# Side-chain replacements in a minibinder against an archaeal phage tail protein

The target was a phage tail protein from Archaea, possibly a single domain of it.

Target sequence: MEANECYIANVGKDWHKIANCNVHMNVKRRLQRTVVRGAEGDDLLDEGAESAVYTITGSMSMDEYKQMLDIFRGGQPWFHDPFEDKQMKVLFSSIDYDSASGAYEFILVEDAEQHEIKS

Starting minibinder: PPPRPKSRRELLEELFDMAIAAIRAGKGEVLADNRVVIYNDYGNPATITFAAAEGREFLRRLQ

Predicted complex (target, then binder):
């Protein structure tokens, strides 16, 4: 899936818009090998833990990069998913930035820790 | 008057200072003549590639 804008924010901060970017999202499933009844041998069971991985690319100024680096160093931010119009905590998994060209790549991983049972 | 925008040079100096401090604190590494990494508190990498001349300047200041 692809989009050209998204939003990110450290806890307690206003949303920061990442404009004119390429947002690519993948969903990974955890599979567990299991023995299947029948003649064919082993089969795979999808155990259903979905984690979205967002790859965000584009170019930005060094000033914009420093703002993103502050977010990267400020903990686990909130990310507003442009595809499903939802917000989630993410792990800011990596940044790659070229200061001469302004080219960047950010990788965000959905934090699957959302099983709060009681408030 | 409103504060003026920082120049590219000023921003580069700040980035150099941040990367040097990270490397000296054990939270960064030199990956190549013009490439460094800064780790956050989770151990995730922020990799920075400088222009070649800027990379040489960075290494000189780090020494």

All structures and binding effects described here were computed, and none was measured.

## The binder's sheet and its connecting loop

The first candidate, I38M, gave a predicted gain over the starting design. In the binder's second strand, Ile38 had only grazed the target's Phe72, whereas methionine lay against Leu69 on the target's helix. The longer, flexible side chain probably reached a hydrophobic surface that the branched isoleucine could not. The binder's Leu15 also gained contact with the target's Met62, and its Ile48 moved from the target's Tyr65 to Tyr97 and Ser99. This candidate became the parent, the design on which further replacements were made.

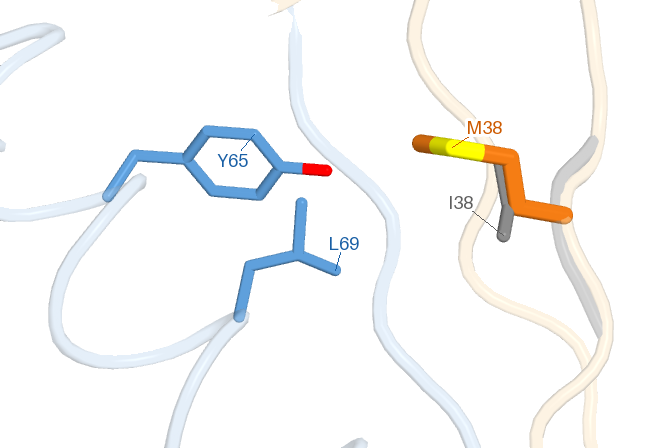
I38M beside target Tyr65 and Leu69, with the old side chain in gray, the new one in orange and target residues in blue. Each close-up shows one of several predicted models, with close polar atoms joined by dashes; the text counts only contacts that most of the models share.

With N44S and T49I together in the binder's third strand, predicted affinity fell. Ser44 kept the contact Asn44 had made with the target's Phe72, but exchanged contact with Ser93 for a hydrogen bond to the backbone of Phe92. Ile49 preserved the backbone hydrogen bonds to the target's Tyr97 and Ser99 while losing threonine's contact with Asp98. The binder's Ala46 also lost touch with the target's Ile95. The loss could not be assigned to either replacement, and the parent was kept.

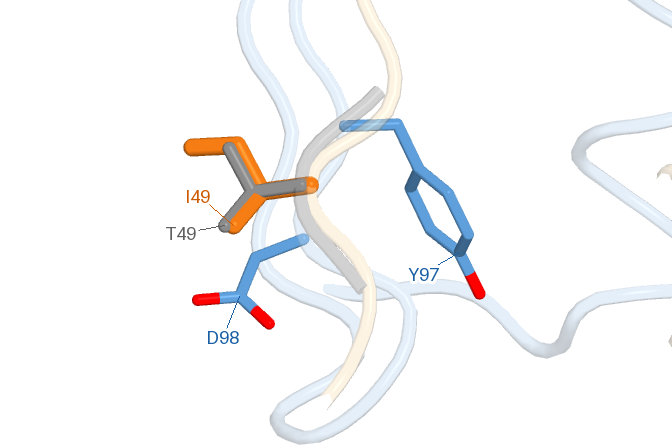
T49I with target Tyr97 and Asp98.

P45A, in the same strand, was computed to be unfavorable and was discarded. Alanine retained the backbone hydrogen bond to the target's Ile95 but lacked the proline ring that had rested on Ser94. Farther away, the binder's Met18 lost contact with the target's Arg73, and its Ile48 returned to Tyr65. The ring's contact or its rigidity may have helped hold this particular parent in place.

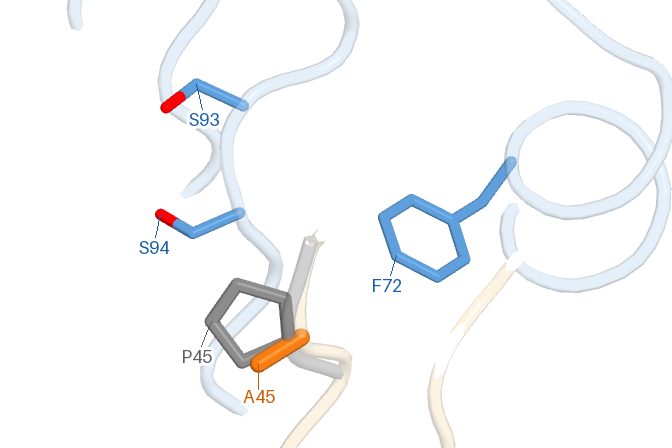
P45A with target Phe72, Ser93 and Ser94.

Combining Y42L with T49I produced a predicted loss, so neither was adopted. From the loop between the binder's second and third strands, Tyr42 had spread across the target's Gly75, Gln76 and Leu91, while leucine only brushed Leu91. Ile49 again kept its backbone bonds and lost the target's Asp98. Removing the broad aromatic ring was a plausible cause, but the paired replacement did not isolate it.

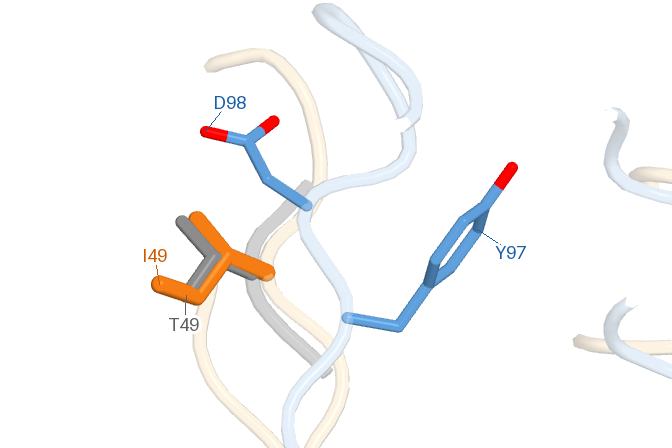
T49I with target Tyr97 and Asp98.

## The first helix and the loop after the sheet

M18E, in the binder's first helix, was predicted to destabilize the complex greatly and was rejected. Met18 had touched the target's Leu69 and Arg73. Glutamate formed salt bridges with Lys66 and Arg73 but gave up Leu69. Exposed charge pairs often repay little of the cost of stripping water from them, and in this parent they may not have made up for the lost hydrophobic contact.

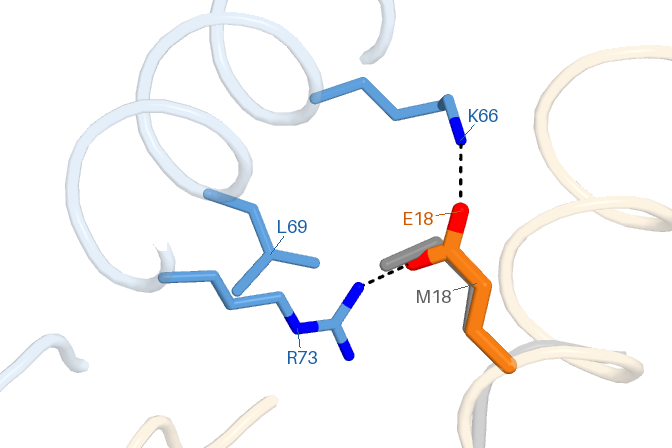
M18E with target Lys66, Leu69 and Arg73.

Predicted affinity rose when A19Y and A51P were introduced together. Ala19, in the binder's first helix, had made no lasting contact, but tyrosine reached far enough to hydrogen-bond with the target's Tyr65 and cover Leu69. In the loop after the third strand, Ala51 had skimmed the target's Ser99 and Ala100, whereas proline settled against Ala100 and may have stiffened the loop. The binder's Met18 meanwhile shifted from the target's Arg73 to Lys66. Either replacement could have contributed, and both joined Met38 in the new parent.

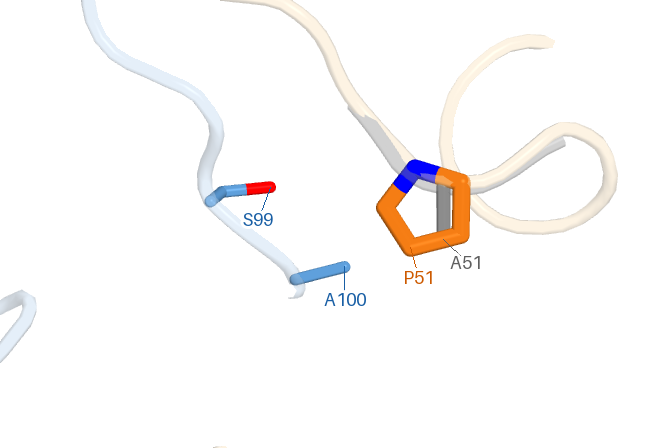
A51P with target Ser99 and Ala100.

## The strands facing the target's Phe72 and Asp96

A46T brought a large predicted loss and was not retained. In the binder's third strand, Ala46 fitted against the target's Phe72 and Ile95. Threonine kept these neighbors and also reached Leu69, but the binder's Asn40 lost its hydrogen bond to the Phe72 backbone. A branched, partly polar side chain probably crowded this hydrophobic spot, so that the added contact reflected a poorer fit.

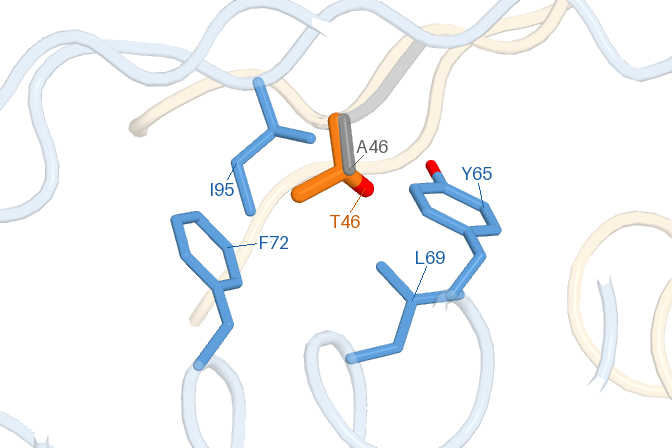
A46T with target Tyr65, Leu69, Phe72 and Ile95.

N44S alone left predicted affinity essentially unchanged. Serine maintained asparagine's contacts with the target's Phe72 and Ser93 and added a hydrogen bond to the Phe92 backbone, while the binder's Met38 reached the target's Arg73. The new bond may simply have replaced one to water. The parent kept Asn44.

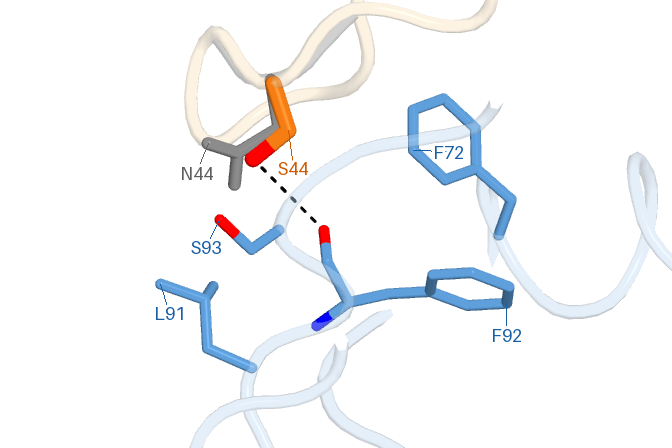
N44S with target Phe72, Leu91, Phe92 and Ser93.

The pair R35H and E54L was computed to be highly unfavorable. In the parent, Arg35 of the second strand formed a salt bridge with the target's Asp96, and Glu54 of the second helix lay at the fringe of the target's Ser99. The candidate could not be placed reliably on the target, so its contacts offered no explanation. Removing both charged side chains might have disturbed the binder itself, but the cause remained uncertain and the pair was dropped.

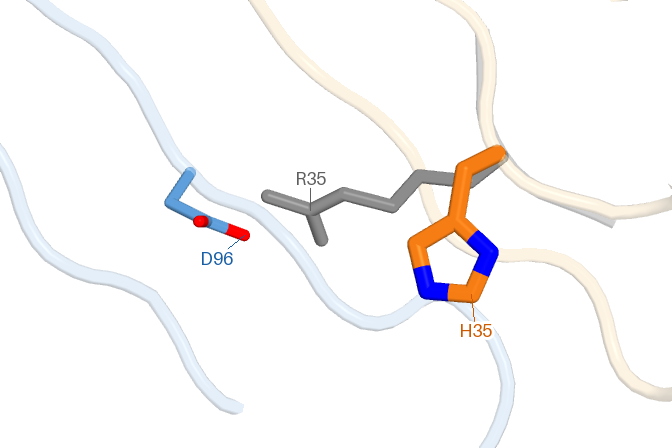
R35H near target Asp96, with the candidate laid onto the parent's pose.

M18E and P45A, applied together to the current parent, made no appreciable difference to predicted binding. Glu18 traded methionine's nonpolar contacts with the target's Lys66 and Leu69 for salt bridges to Lys66 and Arg73. Ala45 lost the target's Ser94 but stayed bonded to the Ile95 backbone. Each replacement had been unfavorable earlier, which suggested that the parent bearing Tyr19 and Pro51 was more tolerant. It remained the parent.

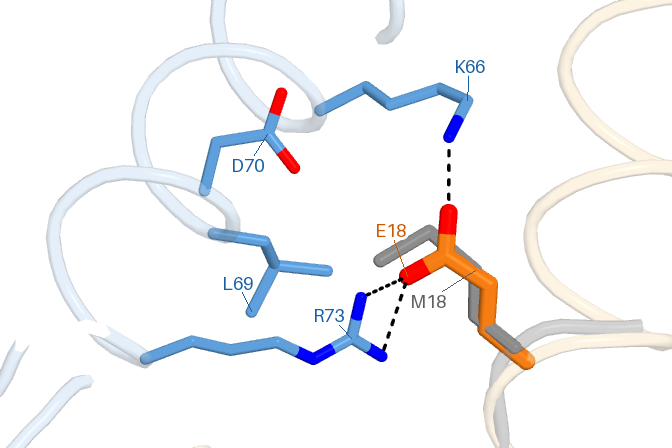
M18E with target Lys66, Leu69, Asp70 and Arg73.

R35K was computed to be about neutral and was not carried forward. Lysine preserved the positive charge in the binder's second strand but made no persistent contact with the target, so the salt bridge to Asp96 disappeared. That bridge thus seemed dispensable, and its removal alone was unlikely to explain the large predicted loss with R35H and E54L.

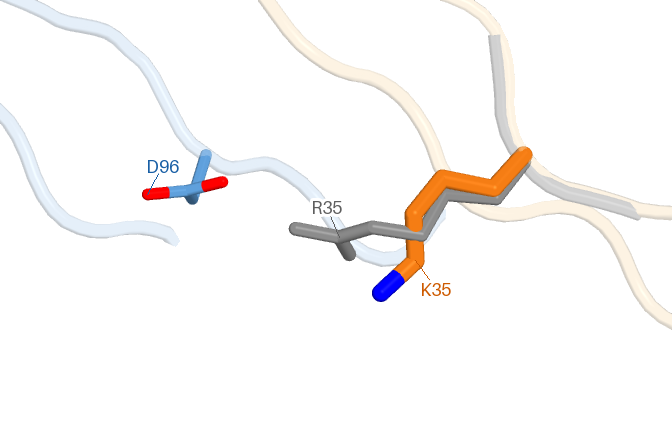
R35K with target Asp96.

Predicted affinity also held level with N44S and P45A combined. Ser44 bonded to the backbone of the target's Phe92 and stayed beside Ser93, but left Phe72, while Ala45 again gave up Ser94. The binder's Tyr42 gained its own hydrogen bond to the Phe92 backbone. Because the backbone pairing with the target's Ile95 survived, this stretch seemed to depend more on its main chain than on these side chains. The parent was unchanged.

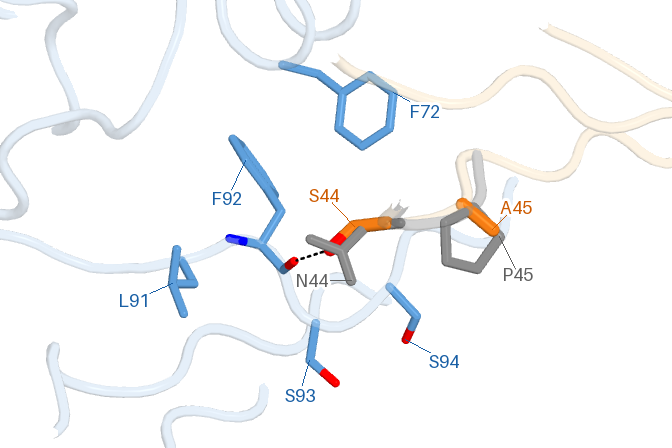
N44S and P45A with target Phe72, Leu91, Phe92, Ser93 and Ser94.

On its own, T49I yielded neither a predicted gain nor a loss, and Thr49 stayed. Isoleucine, which like threonine is branched and suits a strand, kept the backbone bonds to the target's Tyr97 and Ser99, although the binder's Arg35 lost its bridge to Asp96. In this parent, Thr49 had no contact with the target's Asp98 to lose. The result therefore did not clear T49I of a part in the earlier paired losses.

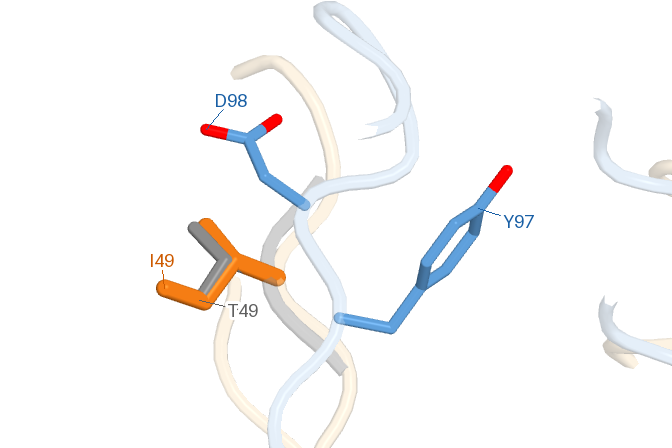
T49I with target Tyr97 and Asp98.

N40Q, in the second strand, was predicted to destabilize the complex. Asn40 had touched the target's Phe72 and hydrogen-bonded to its backbone, and glutamine extended both kinds of interaction to Arg73. However, the binder's Tyr42 lost the target's Gly75 and Gln76. The extra methylene probably displaced the neighboring loop, at a cost greater than the new contacts returned. Asparagine was retained.

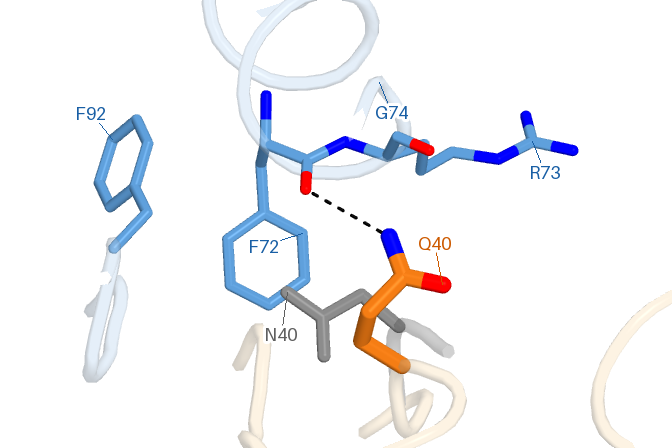
N40Q with target Phe72, Arg73, Gly74 and Phe92.

## The helical face and the third strand

M18E alone had little computed effect in the current parent. Glutamate again paired with the target's Lys66 and Arg73 and left Leu69, while the binder's Leu15 picked up contact with Lys66. The contrast with the earlier large loss may have arisen because the binder's Tyr19 now also covered Leu69, making methionine less necessary. With no gain predicted, Met18 remained.

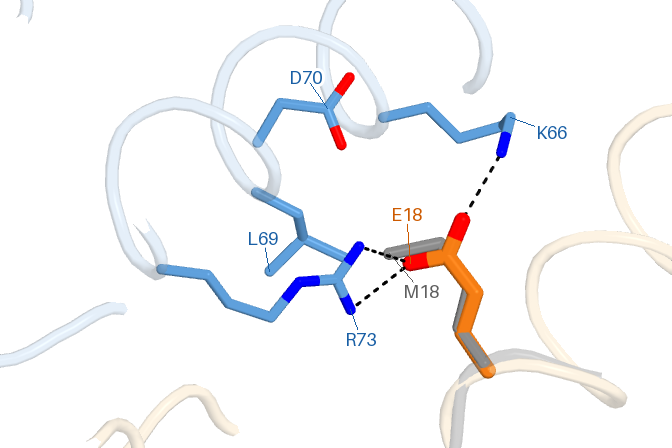
M18E with target Lys66, Leu69, Asp70 and Arg73.

Predicted affinity fell sharply with L12F and F50G, and both were discarded. In the first helix, Phe12 met the target's Met62 as leucine had. Just beyond the third strand, Gly50 was as marginal to the target's Ser99 as phenylalanine had been. Elsewhere, the binder's Glu14 lost its nonpolar contact with the target's Lys66, and its Tyr42 lost Leu91. These changes hardly explained so large a loss. Glycine may have loosened the binder's fold, or the bulkier Phe12 may have strained it.

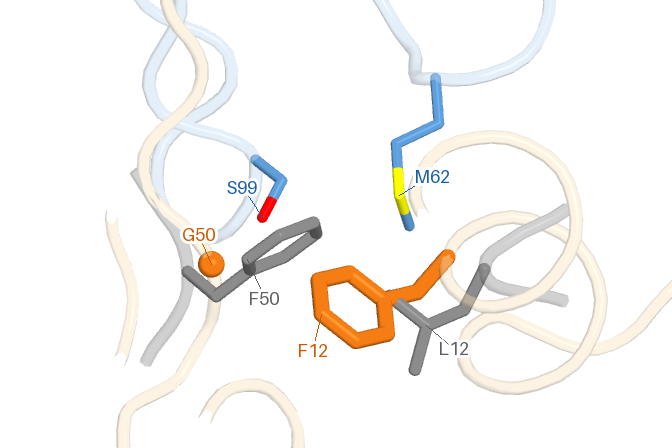
L12F and F50G with target Met62 and Ser99.

P45A by itself was now computed to be roughly neutral and was not adopted. As before, it removed the contact with the target's Ser94 and preserved the bond to Ile95. The binder's Glu14 lost its salt bridge to the target's Lys66, while its Leu15 and Met38 gained Lys66 and Arg73, respectively. The value of Pro45 apparently depended on the rest of the design.

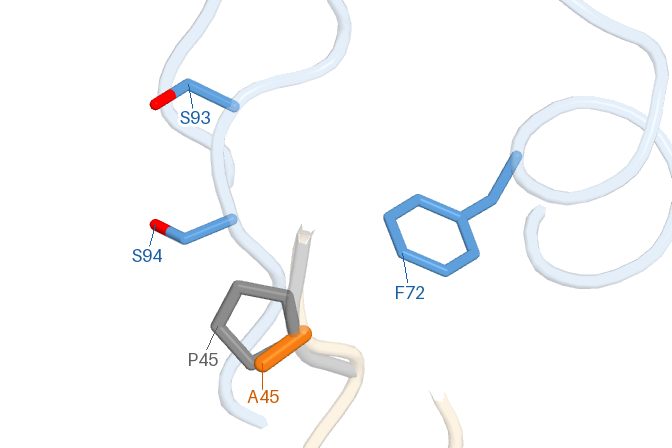
P45A with target Phe72, Ser93 and Ser94.

M18L with I48V left the predicted stability of the complex much the same, and the parent stood. In the first helix, Leu18 kept the target's Lys66 but no longer reached Leu69. In the third strand, the smaller Val48 kept the target's Tyr97 but lost Ser99, which the binder's Phe50 now contacted. Neighboring residues may have compensated for these shorter hydrophobic side chains.

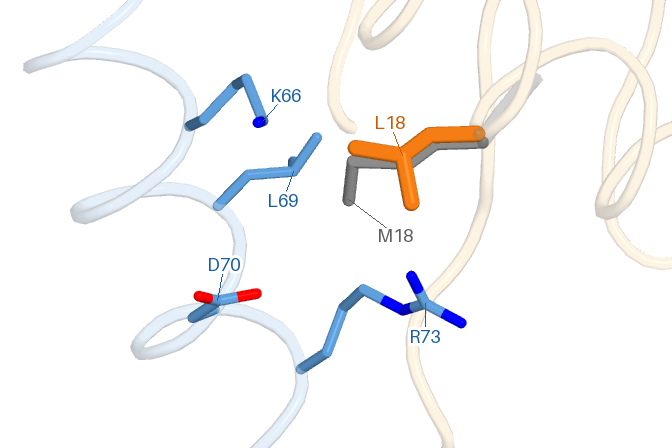
M18L with target Lys66, Leu69, Asp70 and Arg73.

## The interface as a whole

The best design carried I38M, A19Y and A51P. It showed a large predicted gain over the starting design, and its interface was modelled with confidence.

Final minibinder: PPPRPKSRRELLEELFDMYIAAIRAGKGEVLADNRVVMYNDYGNPATITFPAAEGREFLRRLQ

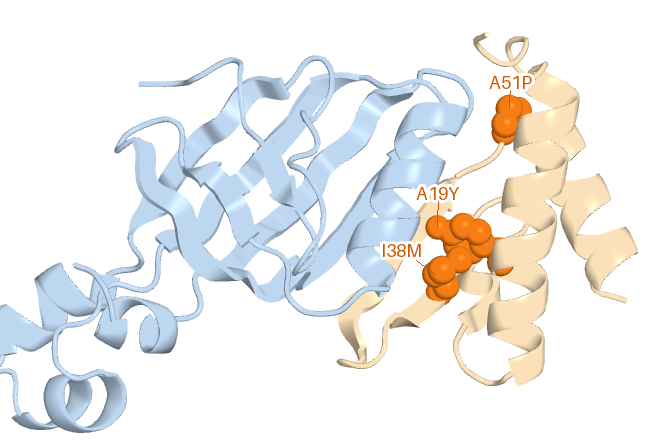
The final complex, with the target in pale blue, the binder in pale orange and side chains that differ from the start as orange spheres.

The predictions favored a binder that paired a strand with the target's Ile95, Tyr97 and Ser99 while covering the adjacent helix at Met62, Tyr65, Leu69 and Phe72. Binder positions 45, 47 and 49 supplied the backbone pairing, and Leu11, Leu12 and Leu15 surrounded the target's Met62. Both predicted gains added contact with the target's Leu69, first through a long, flexible methionine at binder position 38 and then through tyrosine at 19, introduced together with proline at 51.

Near the target's Phe72, the predictions favored compact binder residues, alanine at 46 and asparagine at 40, with tyrosine at 42 probably serving best in the loop. Positions 18, 35, 44, 45, 48 and 49 tolerated the replacements that preserved predicted affinity in the final parent, although methionine at 18 and proline at 45 were the safer choices across parents. The computed results argued against enlarging positions 40 and 46, against the pairs R35H with E54L and L12F with F50G, and against trading hydrophobic cover of the target's Leu69 for salt bridges before that residue was well covered by other side chains.